# Designing a minibinder for a DUF393 domain-containing protein

The target was a DUF393 domain-containing protein from Spartinivicinus.

Target sequence: MDKIIIYYDAVCPSCQRDQQWFNHVIDKNKIEWCDINENKEALLKAGINPKEALTSLHIQLADGAIVNDIDAYIALLKLSPWLRVIAWVMNFKMIKHYLHIIYQKSVHERLKKSNRLP

Starting binder sequence: GPEEEEEDLAEVTARFLRPVRNFLRRAVRRIRRSPSAEEIKELIDELVDFLARLGDEFSPFMAMVAAPALIMILLFEYLYRRRRRRRRRRQ

A model of the two together, with the target as the first chain:
């Protein structure tokens, strides 16, 4: 109820490493993991396009709002006392713009290599 | 074995930091050589490509944490060098 739900690609090794990092830096009682490959009905109920869930990180905040891409990373990093400063810097318009470009390039190459481009 | 092994985050971090350190050193050297606007634009493109490759190879989390830090370090180096050049011109 009061947990953030993280929609992730469990078959992707770099996404599994992201899960390890988030579990390491965030209190596990605040987050819940949902594999997008095995829970397509849950994605649809949340209003998340399954194709878009492959191309960017989607999370559902405790209030039910859906956040994706860099905004999802910012929201998660704010939950860590040590990484809040990084999240604050990421929120600057110009920095967020380039982070989005970097992030989407990385995701595109990963999906291309695994033959899963939508 | 590769199929059941979880990677130690400390080892992954060490492998990640080496190319980041190497890129940072090269970028700082380029900033110290009074780069033109075109050369700065090229450096930004290289930084974007470098971080995208690291996100793909290692993890998006590591790239998203490293990118703001790298941007801030390089920006401060650029501003510092710009101030030194202006002081030297004034004699």
């Amino acid at each position: 109820m009061d947990k953030i739900i993280i929609y992730y690609d469990a078959v992707c090794p770099s996404c599994q490493r992201d899960q390890q990092w988030f579990n390491h830096v965030i209190d596990k009682n605040k987050i819940e993991w949902c594999d997008i490959n095995e829970n397509k009905e849950a994605l649809l109920k949340a209003g998340i396009n399954p194709k878009e869930a492959l191309t960017s990180l989607h999370i559902q905040l405790a209030d039910g709002a859906i956040v994706n891409d860099i905004d999802a990373y910012i929201a998660l990093l704010k939950l860590s006392p040590w990484l809040r400063v990084i999240a604050w810097v990421m929120n600057f318009k110009m920095i967020k713009h380039y982070l989005h470009i970097i992030y989407q390039k990385s995701v595109h190459e990963r999906l291309k290599k695994s033959n899963r481009l939508p | 074995g590769p199929e059941e092994e979880e990677e130690d985050l400390a080892e992954v971090t060490a492998r990640f930091l080496r190319p980041v350190r190497n890129f940072l050193r090269r970028a700082v050297r380029r900033i110290r050589r009074s780069p033109s606007a075109e050369e700065i634009k090229e450096l930004i493109d290289e930084l974007v490509d470098f971080l995208a490759r690291l996100g793909d190879e290692f993890s998006p989390f590591m790239a998203m944490v490293a990118a703001p830090a790298l941007i801030m370090i390089l920006l401060f180096e650029y501003l510092y060098r710009r101030r030194r050049r202006r002081r030297r011109r004034r004699q």

Every structure and every verdict on binding came from computed models of the interface, not from measurement.

## Helix 4 and its neighbors

The first mutant, Met64Leu + Met72Leu, ranked higher than the starting binder. In binder helix 4, Met64 had lain among the target's Tyr73, Leu99, Ile102 and Tyr103; leucine exchanged Ile102 for Ile70. Leu72 only grazed target Val89, which methionine had rested against. Leucine's less flexible side chain may have suited the hydrophobic pocket around position 64, although neither mutation was tested alone. This mutant became the parent sequence.

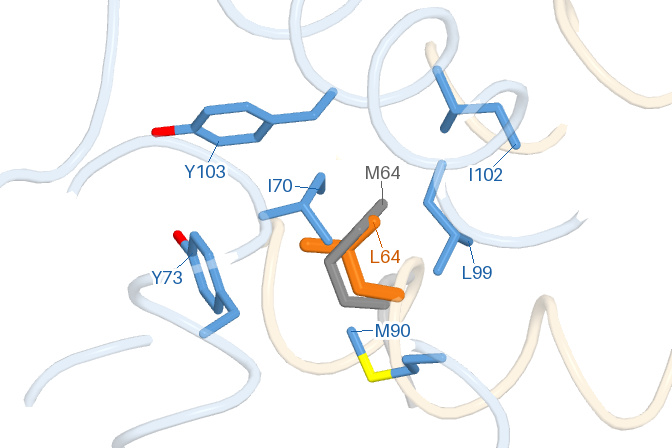
Met64Leu among target Ile70, Tyr73, Met90, Leu99, Ile102 and Tyr103, with the old side chain gray, the new one orange and target residues blue. Here and below, any dashes link polar atoms that lie close in one sampled model; only those that persist from model to model count as bonds in the text.

Asp56Val + Pro68Ala was predicted to weaken binding greatly. In binder helix 3, valine kept the backbone hydrogen bond to target Ser106 but replaced a salt bridge to Lys113 with nonpolar contact. In helix 4, alanine only brushed target Val89, where proline had sat firmly. Either loss could have mattered, and the parent sequence was retained.

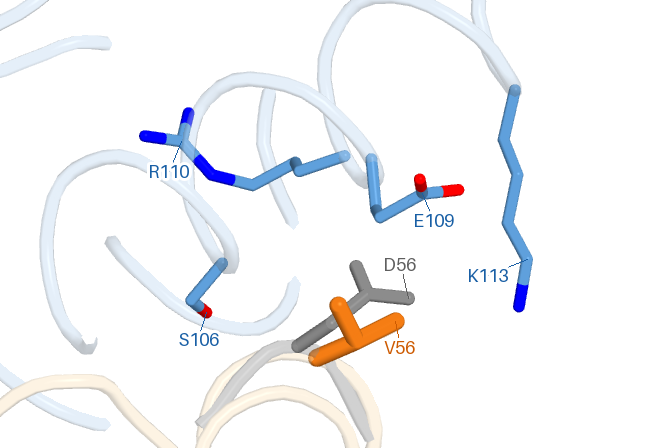
Asp56Val beside target Ser106, Glu109, Arg110 and Lys113.

Glu6Asp + Leu43Val + Met62Leu was predicted to be neutral. Binder Asp6 gained a hydrogen bond to target His24, position 43 remained without a steady partner, and Leu62 lay against target Trp21 as methionine had. These conservative mutations appeared to be tolerated but were not carried forward.

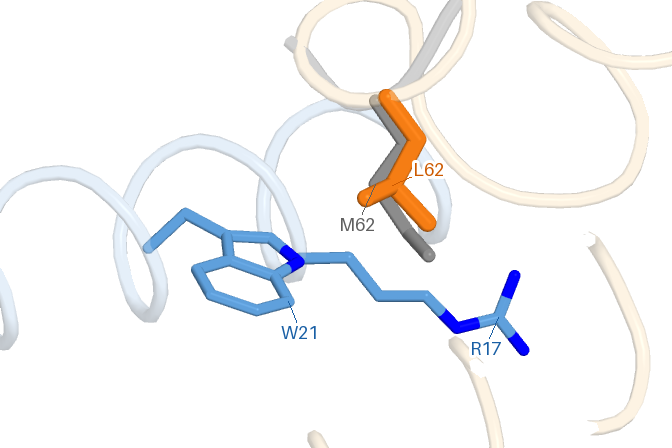
Met62Leu near target Arg17 and Trp21.

With Leu51Ala + Met62Leu, computed binding went down. Binder Leu62 again met target Trp21, and Ala51 in helix 3 still reached target Ile102. Since Met62Leu had appeared in a neutral mutant, the likelier cause was alanine, which offers much less hydrophobic surface than leucine.

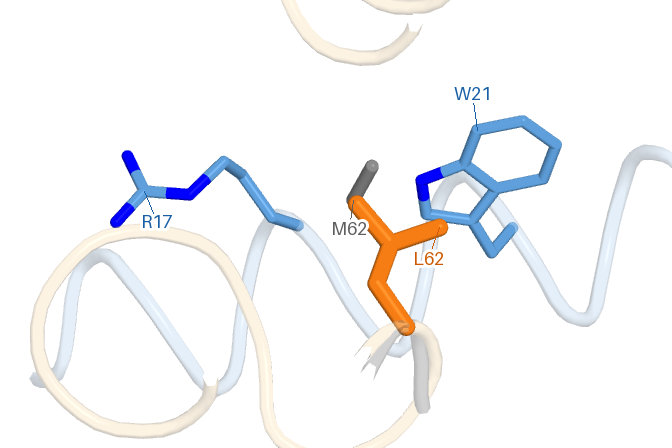
Met62Leu, from the double mutant, with target Arg17 and Trp21.

Glu57Gln + Leu64Val ranked far lower than the parent sequence. Binder position 57 only skimmed target Arg17, with or without its charge. Val64 kept the target's Tyr73 and Tyr103 and gained Met90, but lost Ile70 and Leu99. Being shorter and branched close to the backbone, valine probably filled the pocket poorly.

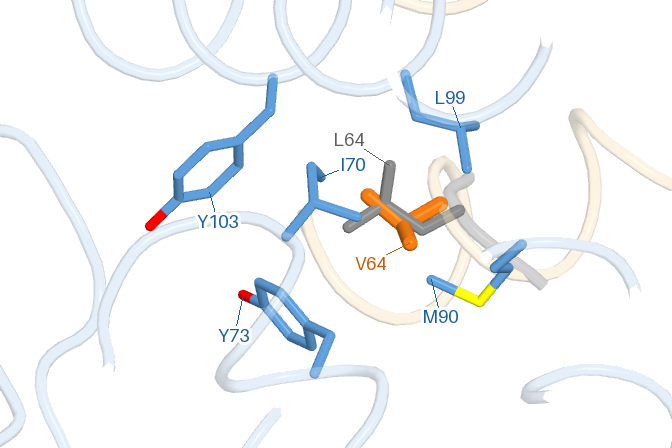
Leu64Val among target Ile70, Tyr73, Met90, Leu99 and Tyr103.

Leu9Ile + Leu64Val was predicted to be strongly deleterious. Ile9 in binder helix 2 preserved leucine's contacts with target Gln20, Trp21 and His24, whereas Val64 now reached only Met90. Two steep declines sharing Leu64Val suggested that this position needed a longer side chain.

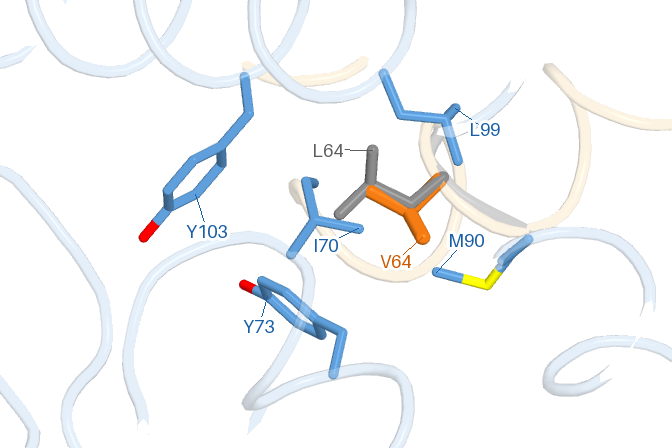
Leu64Val, from the mutant containing Leu9Ile, with target Ile70, Tyr73, Met90, Leu99 and Tyr103.

## Helices 2 and 3 and the loop at position 59

For Ala52Leu + Asp56Asn, computed binding fell sharply. Both binder positions had made backbone hydrogen bonds to target Ser106, and both bonds disappeared. Leu52 still touched target Ile102 and Lys105, while Asn56 reduced the Lys113 salt bridge to a hydrogen bond. The bulkier leucine may have prevented helix 3 from approaching closely.

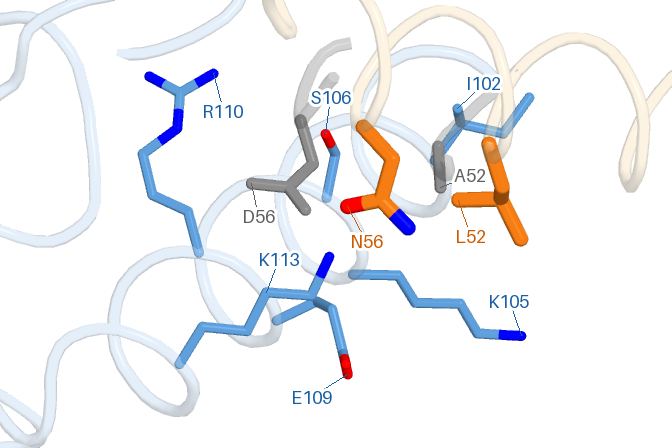
Ala52Leu and Asp56Asn facing target Ile102, Lys105, Ser106, Glu109, Arg110 and Lys113.

Thr13Leu + Ser59Asp was predicted to be harmful. Binder position 13 made only glancing contact with target Trp21 in either form. In the loop before helix 4, Ser59 had hydrogen-bonded to target Asp18. Aspartate bonded to Trp21 instead and placed its negative charge near that of Asp18, a plausible source of repulsion.

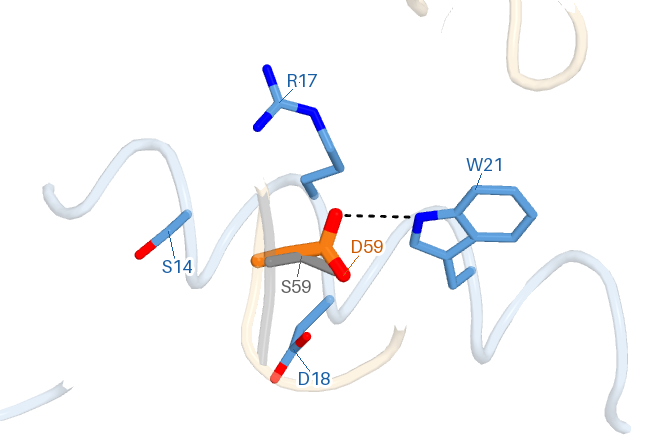
Ser59Asp near target Ser14, Arg17, Asp18 and Trp21.

The mutant Glu6Asp + Val12Tyr + Phe58Tyr ranked much lower. Binder Asp6 found no lasting partner. Tyr12 added target Trp21 to valine's contact with Arg17, but Tyr58 lost the backbone hydrogen bond to Arg17, and binder Asp56 lost its bond to target Ser106. The added bulk may have shifted helix 3.

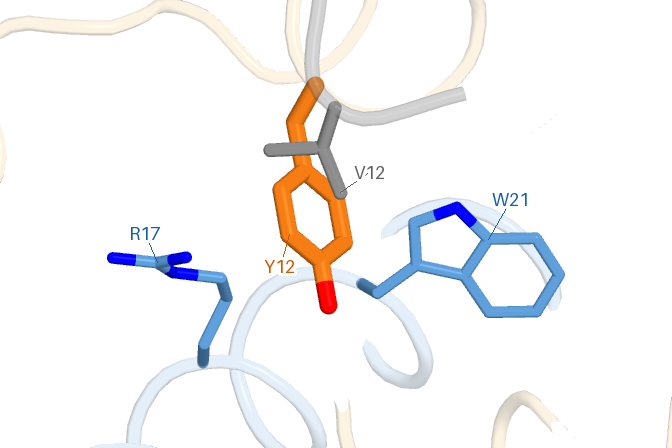
Val12Tyr beside target Arg17 and Trp21.

Leu9Trp + Val48Asp + Pro60Asp was predicted to weaken binding severely. Trp9 lost target Gln20, and Asp48 left target Ile102 and Lys105 for a hydrogen bond to Tyr98. Binder Pro60 had nestled against target Ser14, Asp18 and Tyr103; aspartate gained a salt bridge to Arg110 but brought a like charge close to Asp18. The new polar bonds apparently could not repay the cost of putting charges at two nonpolar binder positions, though tryptophan may also have contributed.

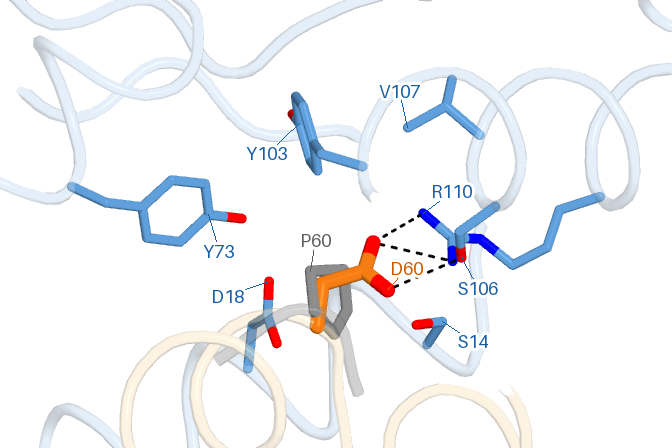
Pro60Asp among target Ser14, Asp18, Tyr73, Tyr103, Ser106, Val107 and Arg110.

## The surface around target Trp21

Leu9His + Ala52Lys + Phe61Trp ranked far below the parent sequence. No reliable bound arrangement emerged, so the new contacts could not be read. Binder Phe61 had occupied a pocket formed by target Asp18, Trp21, Phe22, Val25, Leu77 and Leu83. Crowding there or at position 52 was possible, but unproven.

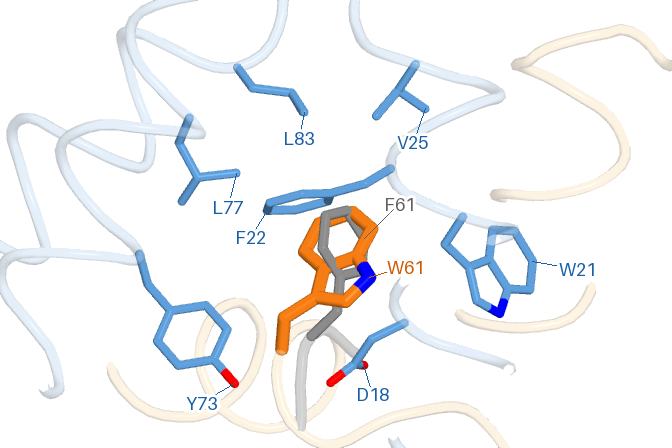
Phe61Trp with target Asp18, Trp21, Phe22, Val25, Tyr73, Leu77 and Leu83.

Val12Tyr + Leu51Ser was predicted to be very harmful. Tyr12 again spanned target Arg17 and Trp21, while Ser51 offered a small polar group to the hydrophobic target Ile102. The backbone hydrogen bonds from binder Ala52 to target Ser106 and from binder Phe58 to target Arg17 vanished. Both mutations echoed earlier declines, so neither could be singled out.

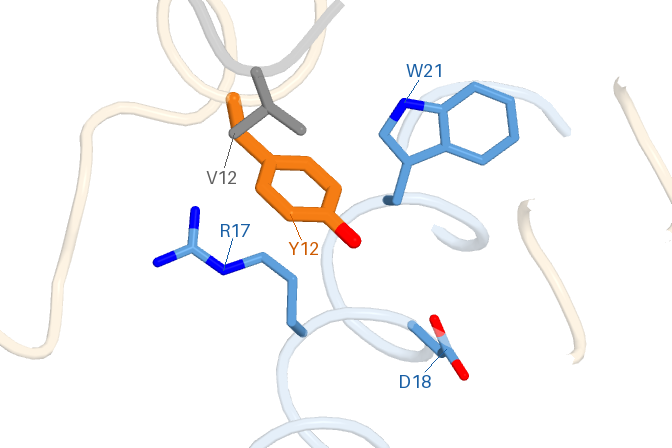
Val12Tyr near target Arg17, Asp18 and Trp21.

Asp56Val + Phe61Leu + Pro68Ala was predicted to strengthen binding. Leu61 kept the backbone hydrogen bond to target Asp18 and the contacts with Trp21, Phe22 and Leu77, gave up Val25 and Leu83, and gained Tyr73. Val56 leaned on target Ser106 and Arg110, while Ala68 touched the surface around target Val89 only lightly.

The same parent sequence had ranked far lower with Asp56Val + Pro68Ala alone, so Phe61Leu made the difference in this background. The smaller side chain may have let helix 4 settle more comfortably. All three mutations were carried into the new parent sequence.

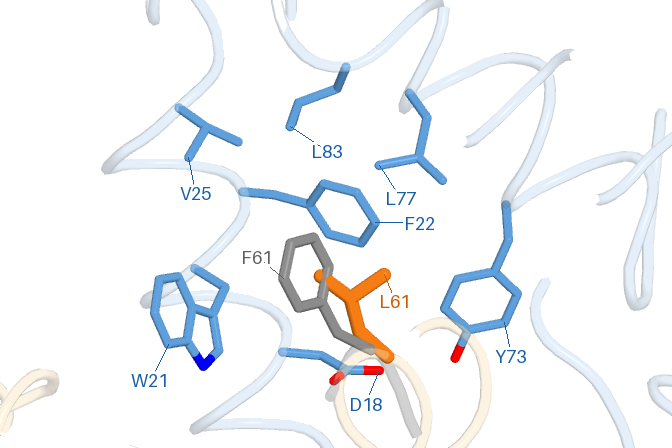
Phe61Leu among target Asp18, Trp21, Phe22, Val25, Tyr73, Leu77 and Leu83.

## Along helices 3 and 4

With Asp49Trp + Phe58Trp + Ser59Tyr, computed binding dropped steeply. Trp49 replaced a salt bridge to target Lys105 with surface contact, and Trp58 kept the backbone bond to target Arg17. Tyr59 lay against target Arg17 and Trp21 but lost serine's bond to Asp18. Binder Leu9 also came away from target Gln20, Trp21 and His24, suggesting that the larger rings displaced helix 2.

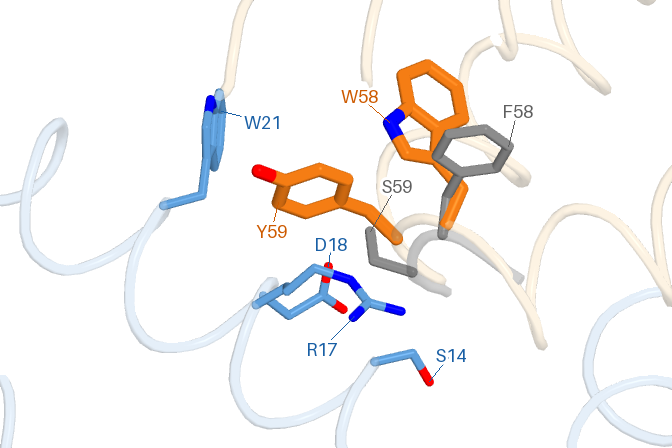
Ser59Tyr and Phe58Trp beside target Ser14, Arg17, Asp18 and Trp21.

Val56Asn + Ser59Lys was predicted to be highly deleterious. The modelled complex was too uncertain to explain why. Lysine might have been expected to pair with target Asp18, but it would also have brought a long, positive side chain near target Arg17, where the binder's serine had fitted.

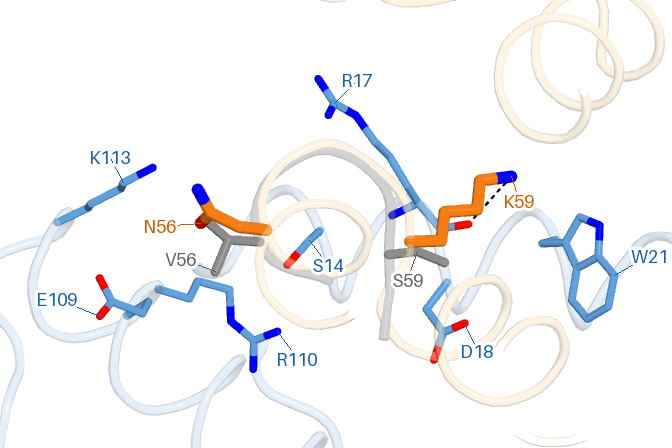
Ser59Lys and Val56Asn with target Ser14, Arg17, Asp18, Trp21, Glu109, Arg110 and Lys113.

Glu5Arg + Asp49Asn + Leu72Phe was predicted to be harmless, though no improvement. Binder Arg5 approached the like-charged target Lys28, Asn49 held target Lys105 through a hydrogen bond in place of a salt bridge, and Phe72 just grazed target Val89 and Ile95. The charge at position 49 therefore seemed dispensable. The parent sequence stayed unchanged.

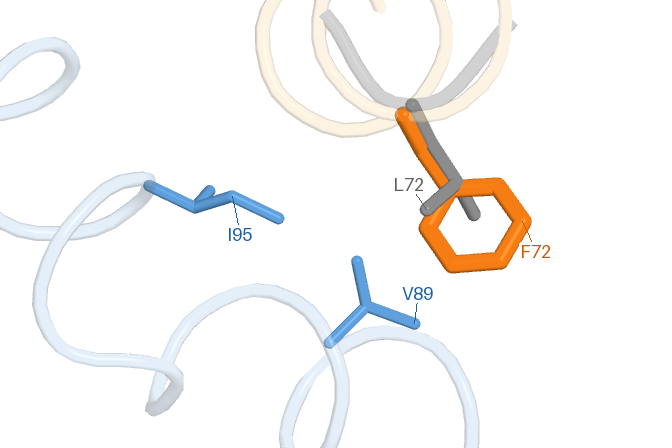
Leu72Phe near target Val89 and Ile95.

Met62His + Leu64Tyr + Ala68Leu ranked much lower. His62 added a hydrogen bond to target Trp21, Tyr64 kept leucine's partners and added target Met90, and Leu68 also pressed on Met90. Meanwhile, binder Val48 lost target Ile102 and binder Pro60 lost target Ser14. The larger side chains may have overfilled the space beneath helix 4.

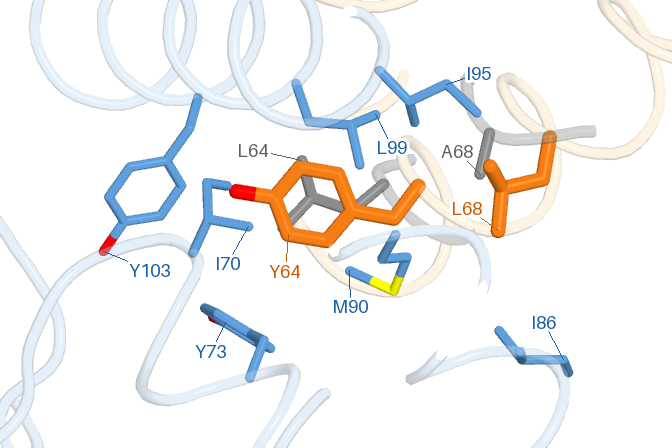
Leu64Tyr and Ala68Leu among target Ile70, Tyr73, Ile86, Met90, Ile95, Leu99 and Tyr103.

Phe58Asp + Ala67Pro + Leu75Met was predicted to weaken binding markedly. Asp58 gained a salt bridge to target Arg17, Pro67 remained in faint contact with target Leu99, and Met75 reached target Trp88. These contacts did not explain the decline. Proline could have distorted binder helix 4, or removing phenylalanine could have loosened the binder's own fold.

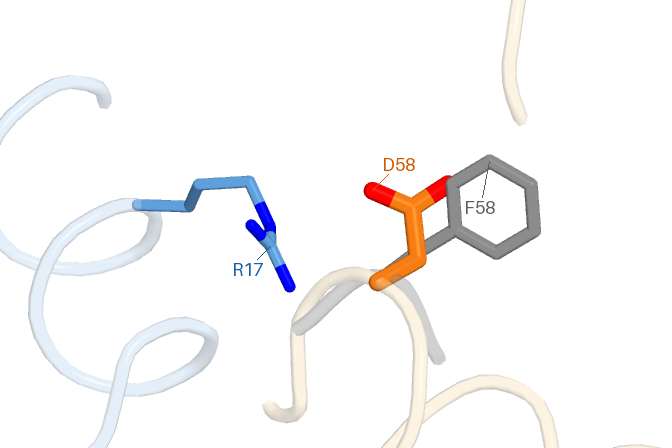
Phe58Asp beside target Arg17.

## The interface as a whole

The best design carried Asp56Val + Phe61Leu + Met64Leu + Pro68Ala + Met72Leu. It ranked higher than the starting binder, and its interface was predicted with confidence.

Final binder sequence: GPEEEEEDLAEVTARFLRPVRNFLRRAVRRIRRSPSAEEIKELIDELVDFLARLGVEFSPLMALVAAAALILILLFEYLYRRRRRRRRRRQ

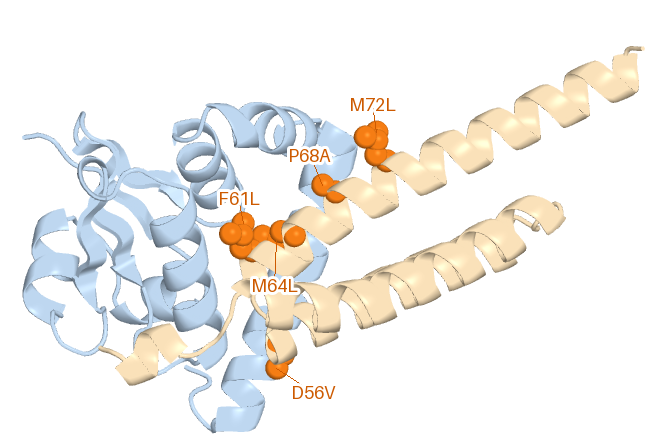
The final complex, with the target pale blue, the binder pale orange and the side chains that differ from the start as orange spheres.

The predictions favored medium-sized hydrophobic side chains on binder helix 4: Leu61 against target Trp21, Phe22, Tyr73 and Leu77, and Leu64 against target Ile70, Tyr73, Leu99 and Tyr103. Mutants with valine or tyrosine at 64, or tryptophan at 61, ranked far lower. Just before this pair, the models favored the binder's small Ser59, hydrogen-bonded to target Asp18, and uncharged Pro60.

On binder helix 3, they favored nonpolar Val48 and Leu51 against target Ile102, a small Ala52, and backbone hydrogen bonds from positions 52 and 56 to target Ser106. Binder Leu9 and Val12 covered the target's Arg17 to His24 stretch. Positions 6, 43, 49, 62 and 72 appeared to accept modest changes.

Because mutations came in groups, most individual preferences remained inferences. Taken together, the predictions argued against acidic groups beside target Asp18, extra bulk at binder positions 12, 52 and 59, a smaller residue at 51, and proline at 67. They favored a close fit that preserved the backbone hydrogen bonds over new salt bridges or larger aromatic rings.